# Fitting a nanobody to a nucleoid-associated protein

Let's begin with the surface our binder covers: a small beta sheet on a nucleoid-associated protein from Katanobacteria. One strand offers its backbone for hydrogen bonding, and beside it lies a hydrophobic patch rimmed by polar and charged side chains.

Here is the target: MLNPQQIFKFKKAQSQIKKQLEQIFAQIDKGNISVLVRGDKKIEKIAVDGEERKDIKEAVNEAIKEAEKKAEKQMRGQSEELMGLFR

And here is our starting nanobody: QVQLQESGGGLVQAGGSLRLSCTTSGFTSSIAVVSWFRQAPGEEREFVGAIILFFDYTYYADSVKGRFTISRDNAKNTFYLQMNSLKTEDTAVYYCAAIRKRGSILITVNSYDYWGQGTQVTVSS

The two are predicted to dock like this:
Amino acid sequence: MLNPQQIFKFKKAQSQIKKQLEQIFAQIDKGNISVLVRGDKKIEKIAVDGEERKDIKEAVNEAIKEAEKKAEKQMRGQSEELMGLFR
Amino acid sequence: QVQLQESGGGLVQAGGSLRLSCTTSGFTSSIAVVSWFRQAPGEEREFVGAIILFFDYTYYADSVKGRFTISRDNAKNTFYLQMNSLKTEDTAVYYCAAIRKRGSILITVNSYDYWGQGTQVTVSS
Repeated sequence: MLNPQQIFKFKKAQSQIKKQLEQIFAQIDKGNISVLVRGDKKIEKIAVDGEERKDIKEAVNEAIKEAEKKAEKQMRGQSEELMGLFR
Repeated sequence: QVQLQESGGGLVQAGGSLRLSCTTSGFTSSIAVVSWFRQAPGEEREFVGAIILFFDYTYYADSVKGRFTISRDNAKNTFYLQMNSLKTEDTAVYYCAAIRKRGSILITVNSYDYWGQGTQVTVSS
């Protein structure tokens, strides 16, 4: 069990890592499509033929978020099934 | 080949303002990102802010957000850092840096291809 001082240091480190990821960017160009993505996997901009496409950006971000949510739920269910087998 | 030259540094009173310039020369069409960094004595180099040129997208470190603004003048191949509401902790050597265009670009502190020589900013109380 972590003492309060260790808990504080751990939470501070987590917050610093999260802030760092939000300030890391990658720009990927493939043909006429350009994508700007953050280190935390959020898509910041999509452009097609030099024109920003907020509609595509929003749809892709929503799809990624939904897939992550379903994956997390499935992983929790598998852990629970495994624990049930060890009775 | 790209060269970067900072200018506009100096001594300024706390609460004051200063505008730094970063003039680019050489094959400037090859630049994808321009950023400002700063380094105080005995400290590691700190990110200040960046402009991602294709998207005209700017972002800043939390410590300067709302006080500092990056802009550009394409006719002069010059990027600016407008620094307002200056504090003594803003005292540092300020550098501009650039990342080249390539098929994919990772924009992190270790990704910069070109660096200026730096300009000193000193904020007195």

Every structure and outcome here comes from a prediction model, so real binding may differ. Residues are numbered sequentially along each chain, without an antibody numbering scheme.

At the start, the binder's CDR2 loop lays Ile52, Phe55 and Tyr57 over the patch formed by target Phe25 and Leu36. CDR3 runs along the strand, with binder Gly103, Ile105 and Ile107 making backbone hydrogen bonds to target Asp29, Gln27 and Phe25, respectively. We compare each variant with the best design so far, which I'll call the template.

## 1. F55L, Y59L, G103E

We first make F55L, Y59L and G103E, and predicted binding is far weaker. In the template, binder Phe55 lies across target Gln27, Leu36 and Lys45, while binder Tyr59 rests on target Gln23 and Phe25. Leucines may cover less of this surface while adding no polar bonds, but the variant has no reliable pose to check.

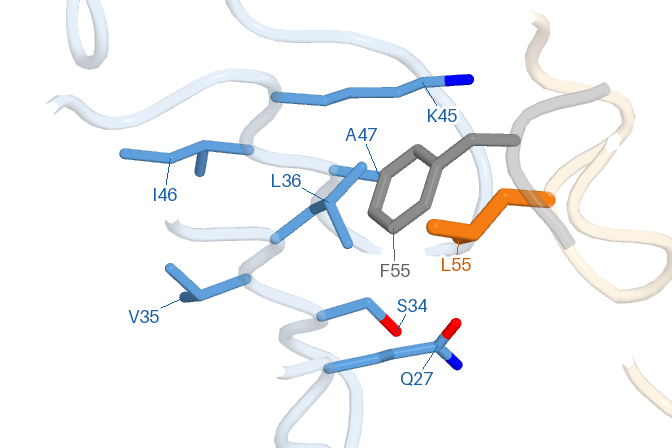
F55L beside target Gln27, Leu36 and Lys45, with the old side chain gray, the new one orange and target residues blue. Throughout, dashed lines are the polar contacts of just the one model drawn; only those that persist from model to model count as bonds in the text.

## 2. F54L, R102H, G103V, I105Q

Combining F54L, R102H, G103V and I105Q gives a poorer predicted binder. Beforehand, binder Phe54 touches target Ser34 and Ala47, and binder Ile105 leans on target Gln27. Glutamine favors strands less than isoleucine does, which might loosen CDR3, although the new contacts are too uncertain to tell.

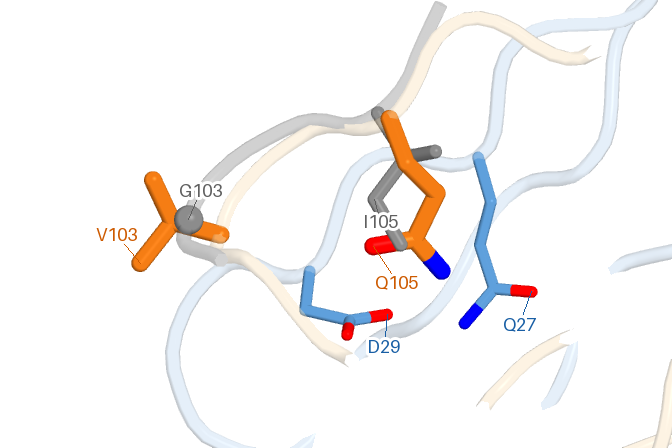
I105Q and G103V near target Gln27 and Asp29.

## 3. F54K, G103K, L106I, Y112F

Together, F54K, G103K, L106I and Y112F are predicted to be neutral. Binder Lys54 trades the ring's packing for a salt bridge to target Asp29, a hydrogen bond to target Ser34 and contact with target Gln27. Binder Lys103 keeps glycine's backbone bond, Ile106 settles against target Ala26, and binder position 112 makes no lasting contact. Gains and losses may simply cancel, and we keep the starting template.

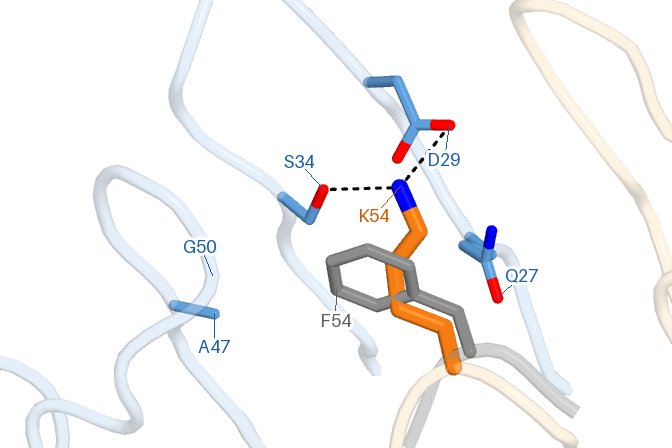
F54K among target Gln27, Asp29 and Ser34.

## 4. I52P, F54Y, Y57F

Next come I52P, F54Y and Y57F, a set predicted to be very harmful. With no dependable pose, we can only reason from the template. Phenylalanine lacks the hydroxyl that lets binder Tyr57 bond to target Glu44, and proline may distort CDR2 where its Ile52 meets the hydrophobic patch.

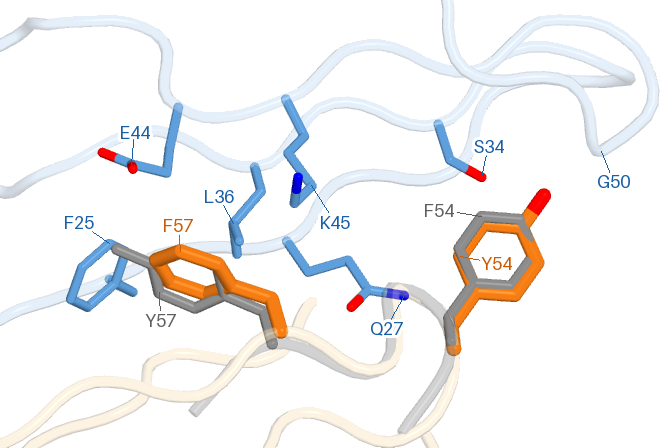
Y57F and F54Y with target Phe25, Ser34, Leu36 and Glu44.

## 5. I52V, F55E, Y59K, S104N

With I52V, F55E, Y59K and S104N, the nanobody is predicted to bind far worse. Valine shortens a binder side chain that touches target Phe25 and Leu36, while the rings at binder positions 55 and 59 give way to charges. The model cannot place this variant with any certainty, so we cannot blame a particular change.

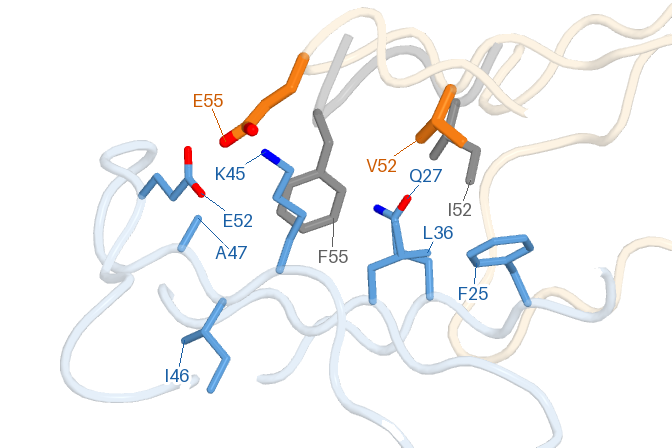
F55E and I52V laid onto the template's pose, near target Phe25, Leu36 and Lys45.

## 6. F54R, F55E, Y59Q, I107L

Now take F54R, F55E, Y59Q and I107L: the result is a better predicted binder. Binder Arg54 forms a salt bridge with target Asp29. Binder Glu55 hydrogen bonds to target Gln27 and, through a backbone contact, to target Lys45, while binder Gln59 reaches the backbone of target Glu22.

The pose also shifts, and CDR3 slides along the strand. Binder Ile105 now pairs with target Phe25, and binder Leu107 with target Gln23. Polar side chains plausibly suit the rim in this arrangement. Notice that F55E also appears in variant 5, so the accompanying changes matter. This becomes our template.

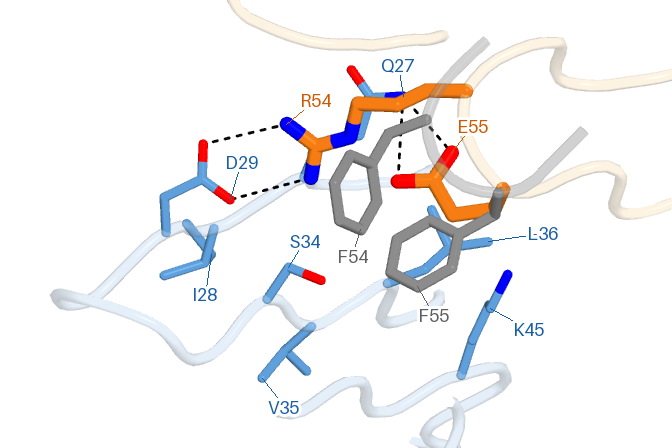
F55E and F54R with target Gln27, Asp29 and Lys45.

## 7. G103K, I105F, L106S

We add G103K, I105F and L106S, and predicted binding is stronger. Binder Gly103 has no steady partner in the shifted template, whereas Lys103 makes a backbone bond with target Gln27 and rests against target Ile28. Binder Phe105 keeps isoleucine's contacts, Ser106 largely lets go of target Ile24, and binder Ser104 gains contact with target Ala26. The longer strand pairing may explain the gain. We carry all three changes into the template.

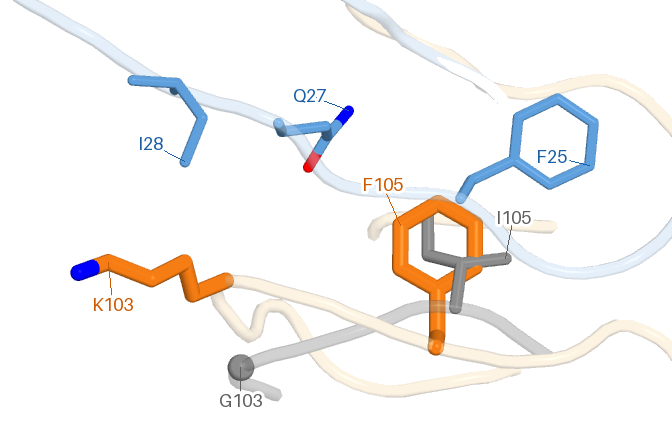
I105F and G103K along target Phe25, Gln27 and Ile28.

## 8. I52T, R54Q, E55Q, T108Y

The changes I52T, R54Q, E55Q and T108Y are predicted to be deleterious. Binder Thr52 loses target Phe25 and only grazes target Leu36. Both glutamines still hydrogen bond to the rim, but the salt bridge to target Asp29 is gone, and binder Tyr108 finds no stable partner. Lost packing and lost charge could both contribute.

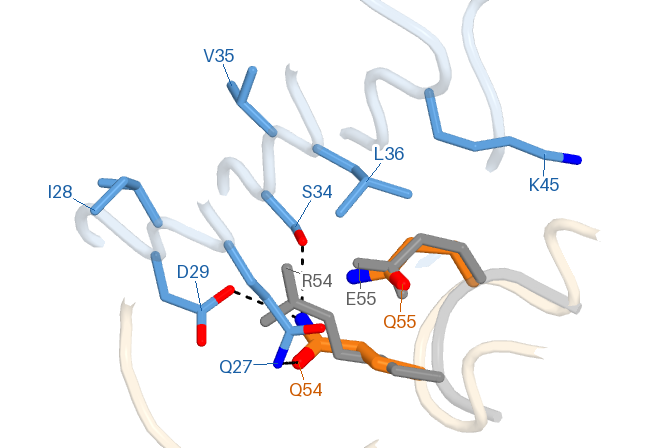
E55Q and R54Q facing target Gln27, Asp29, Ser34 and Lys45.

## 9. E55F, K103I, S104V, L107I

A variant carrying E55F, K103I, S104V and L107I is predicted to bind worse. Binder Phe55 still covers target Leu36 and Lys45, but gives up glutamate's hydrogen bonds. Binder Ile103 keeps its backbone bond while losing touch with target Ile28. Since the strand pairing survives, these local losses are plausible causes.

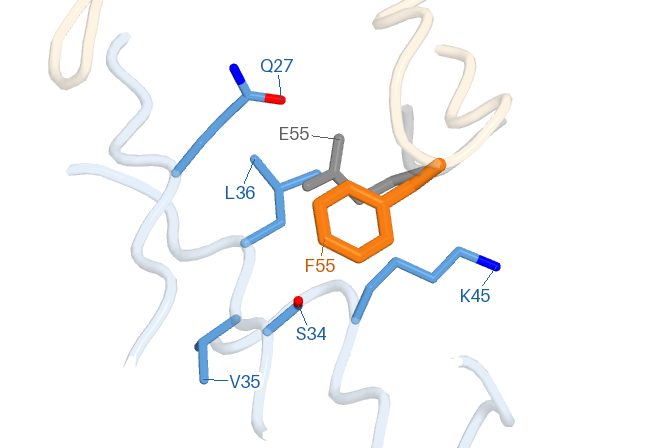
E55F against target Gln27, Ser34, Leu36 and Lys45.

## 10. R54F, E55F, F105I, L107I

Restoring starting residues through R54F, E55F, F105I and L107I makes a much poorer predicted binder. The CDR2 rings find surface to lie on, but the salt bridge to target Asp29 and the loop's hydrogen bond to target Gln27 disappear. Binder Ile105 also loses contact with that glutamine. Hydrophobic coverage seems a poor substitute for polar pairing here.

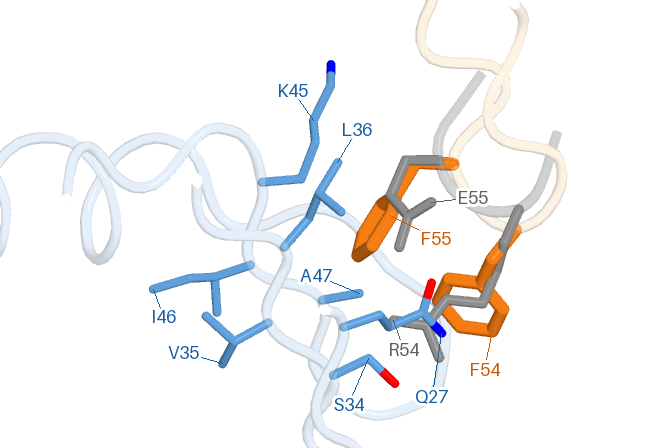
E55F and R54F near target Gln27, Ser34, Leu36 and Lys45.

## 11. Y57F, F105Y, S106N

What about Y57F, F105Y and S106N? Predicted binding is much weaker. Binder Phe57 preserves the ring's packing but loses the hydrogen bond to target Glu44. Meanwhile, binder Tyr105 gains a bond to target Gln27, and binder Asn106 touches target Ile24. The missing hydroxyl is a suspect, though the contacts alone don't explain so large a drop.

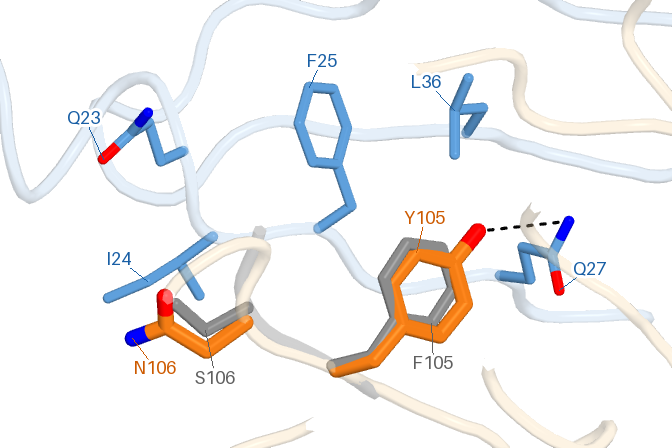
F105Y and S106N beside target Ile24, Phe25 and Gln27.

## 12. I52F, R54F, Q59N

Making I52F, R54F and Q59N is predicted to be strongly deleterious. Binder Phe52 still reaches the patch, but Phe54 cannot form the salt bridge, and Asn59 bonds to target Gln23 in place of target Glu22. Binder Glu55, although unchanged, loses its bond to target Gln27 and ends up near the like charge of target Glu52. The added rings may be displacing their neighbor.

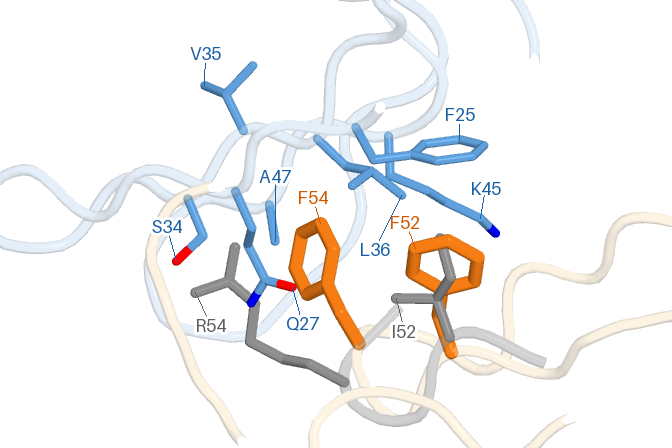
R54F and I52F with target Phe25, Gln27 and Leu36.

## 13. R54N, Q59H, S106W

After R54N, Q59H and S106W, the design is predicted to bind much worse. No trustworthy pose emerges. Asparagine is short and neutral, so it cannot reproduce arginine's salt bridge to target Asp29, and tryptophan may crowd the spot where binder Ser106 just brushes target Gln23 and Ile24.

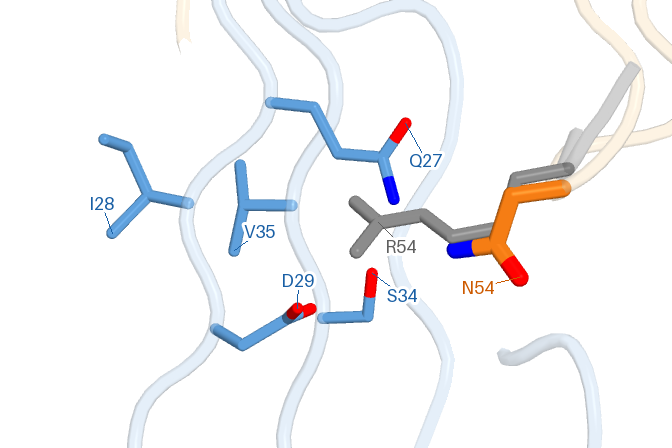
R54N near target Gln27, Asp29 and Ser34.

## 14. A32N, I52Y, Y57K, F105H

Here we have A32N, I52Y, Y57K and F105H, which yield a far poorer predicted binder. Binder Ala32, in CDR1, hardly meets the target, but the other three positions all contact target Phe25 in the template. Making them more polar probably undermines that hydrophobic cluster, though the new placement is too uncertain to confirm it.

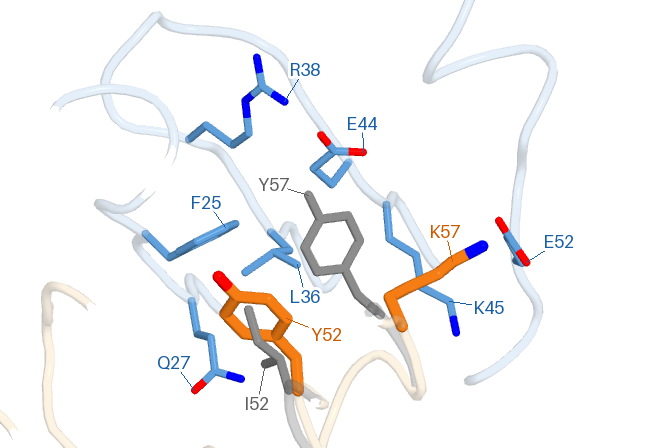
Y57K and I52Y laid onto the template's pose, beside target Phe25, Leu36 and Glu44.

## 15. E55R, Y57W, K103Q, S104A

The combination E55R, Y57W, K103Q and S104A is predicted to be severely harmful. Binder Gln103 and Ala104 retain the template's contacts, but the pose shifts. Binder Arg55 makes only glancing contact, perhaps repelled by target Lys45. Binder Trp57 moves off target Phe25 and Glu44, and binder Ile52 loses that phenylalanine too, so the trouble appears to lie in CDR2.

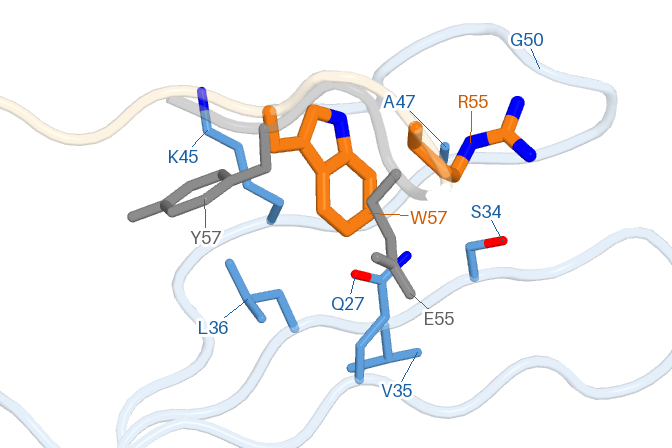
Y57W and E55R near target Gln27, Leu36 and Lys45, with the old binder laid onto the new pose.

## 16. R54K, Q59Y, F105I, S106I

With R54K, Q59Y, F105I and S106I, predicted binding is far weaker. Binder Lys54 keeps the salt bridge to target Asp29, so that bridge alone is not enough. Binder Tyr59 loses the bond to target Glu22. Although binder Ile106 gains packing against target Ile24, binder Lys103 and Ser104 lose their hold on the strand, suggesting that this end of CDR3 peels away.

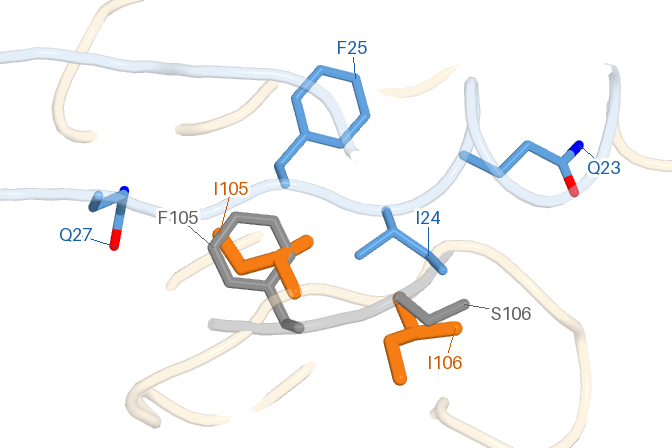
F105I and S106I along target Ile24, Phe25 and Gln27.

## 17. I52N, R54Y, F105R

Introducing I52N, R54Y and F105R is predicted to be highly deleterious. Polar side chains replace the binder's hydrophobic partners for target Phe25 at positions 52 and 105, and tyrosine offers target Asp29 no countercharge. Either could matter, but we have no credible pose to inspect.

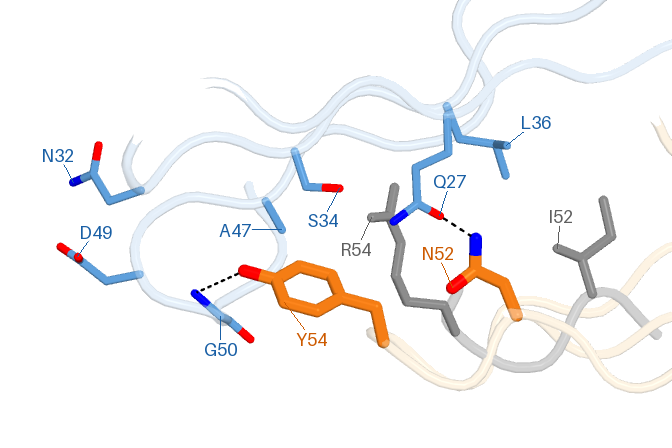
R54Y and I52N with target Gln27, Ser34 and Leu36.

## 18. A32Y, R54Y, E55D, F105T

The variant with A32Y, R54Y, E55D and F105T is predicted to bind far worse. Its placement is unresolved, so we reason from chemistry. Binder Asp55 keeps its charge but may fall short of target Gln27. Binder Tyr54 forfeits the salt bridge, and Thr105 offers target Phe25 much less surface than a ring does.

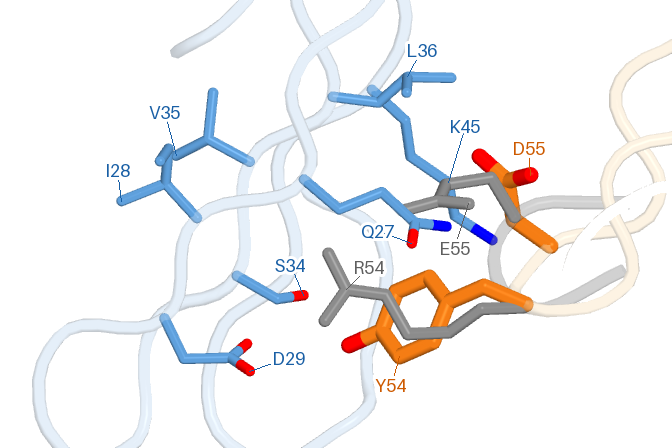
R54Y and E55D laid onto the template's pose, near target Gln27, Asp29 and Lys45.

## What this target asks of a binder

Our best design is variant 7, which carries F54R, F55E, Y59Q, G103K, I105F, L106S and I107L. It is predicted to bind far better than the start, with moderate confidence in the modelled interface.

Here is its sequence: QVQLQESGGGLVQAGGSLRLSCTTSGFTSSIAVVSWFRQAPGEEREFVGAIILREDYTQYADSVKGRFTISRDNAKNTFYLQMNSLKTEDTAVYYCAAIRKRKSFSLTVNSYDYWGQGTQVTVSS

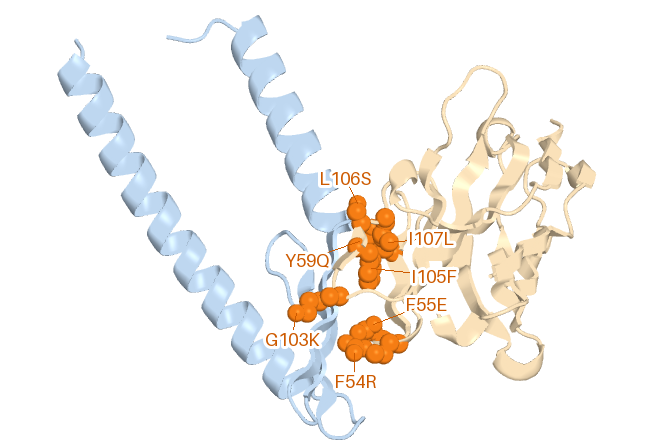
The whole final complex, with the target pale blue, the binder pale orange and side chains that differ from the start as orange spheres.

Because the changes come in groups, each positional preference is an inference. Over target Phe25 and Leu36, the predictions favor a hydrophobic cluster on the binder: aliphatic Ile52, aromatic Phe105, and Tyr57, whose hydroxyl also reaches target Glu44. At the rim they favor long polar side chains, with binder Arg54 facing target Asp29, binder Glu55 meeting target Gln27 and Lys45, and binder Gln59 reaching the backbone of target Glu22.

Along the strand, they favor backbone pairing from binder Lys103, Phe105 and Leu107 to target Gln27, Phe25 and Gln23, with a small serine at binder position 106. They disfavor making the hydrophobic cluster more polar, removing the Tyr57 hydroxyl, returning rings to binder positions 54 and 55, reversing the charge at 55, or shortening the stretch of CDR3 that pairs with the target.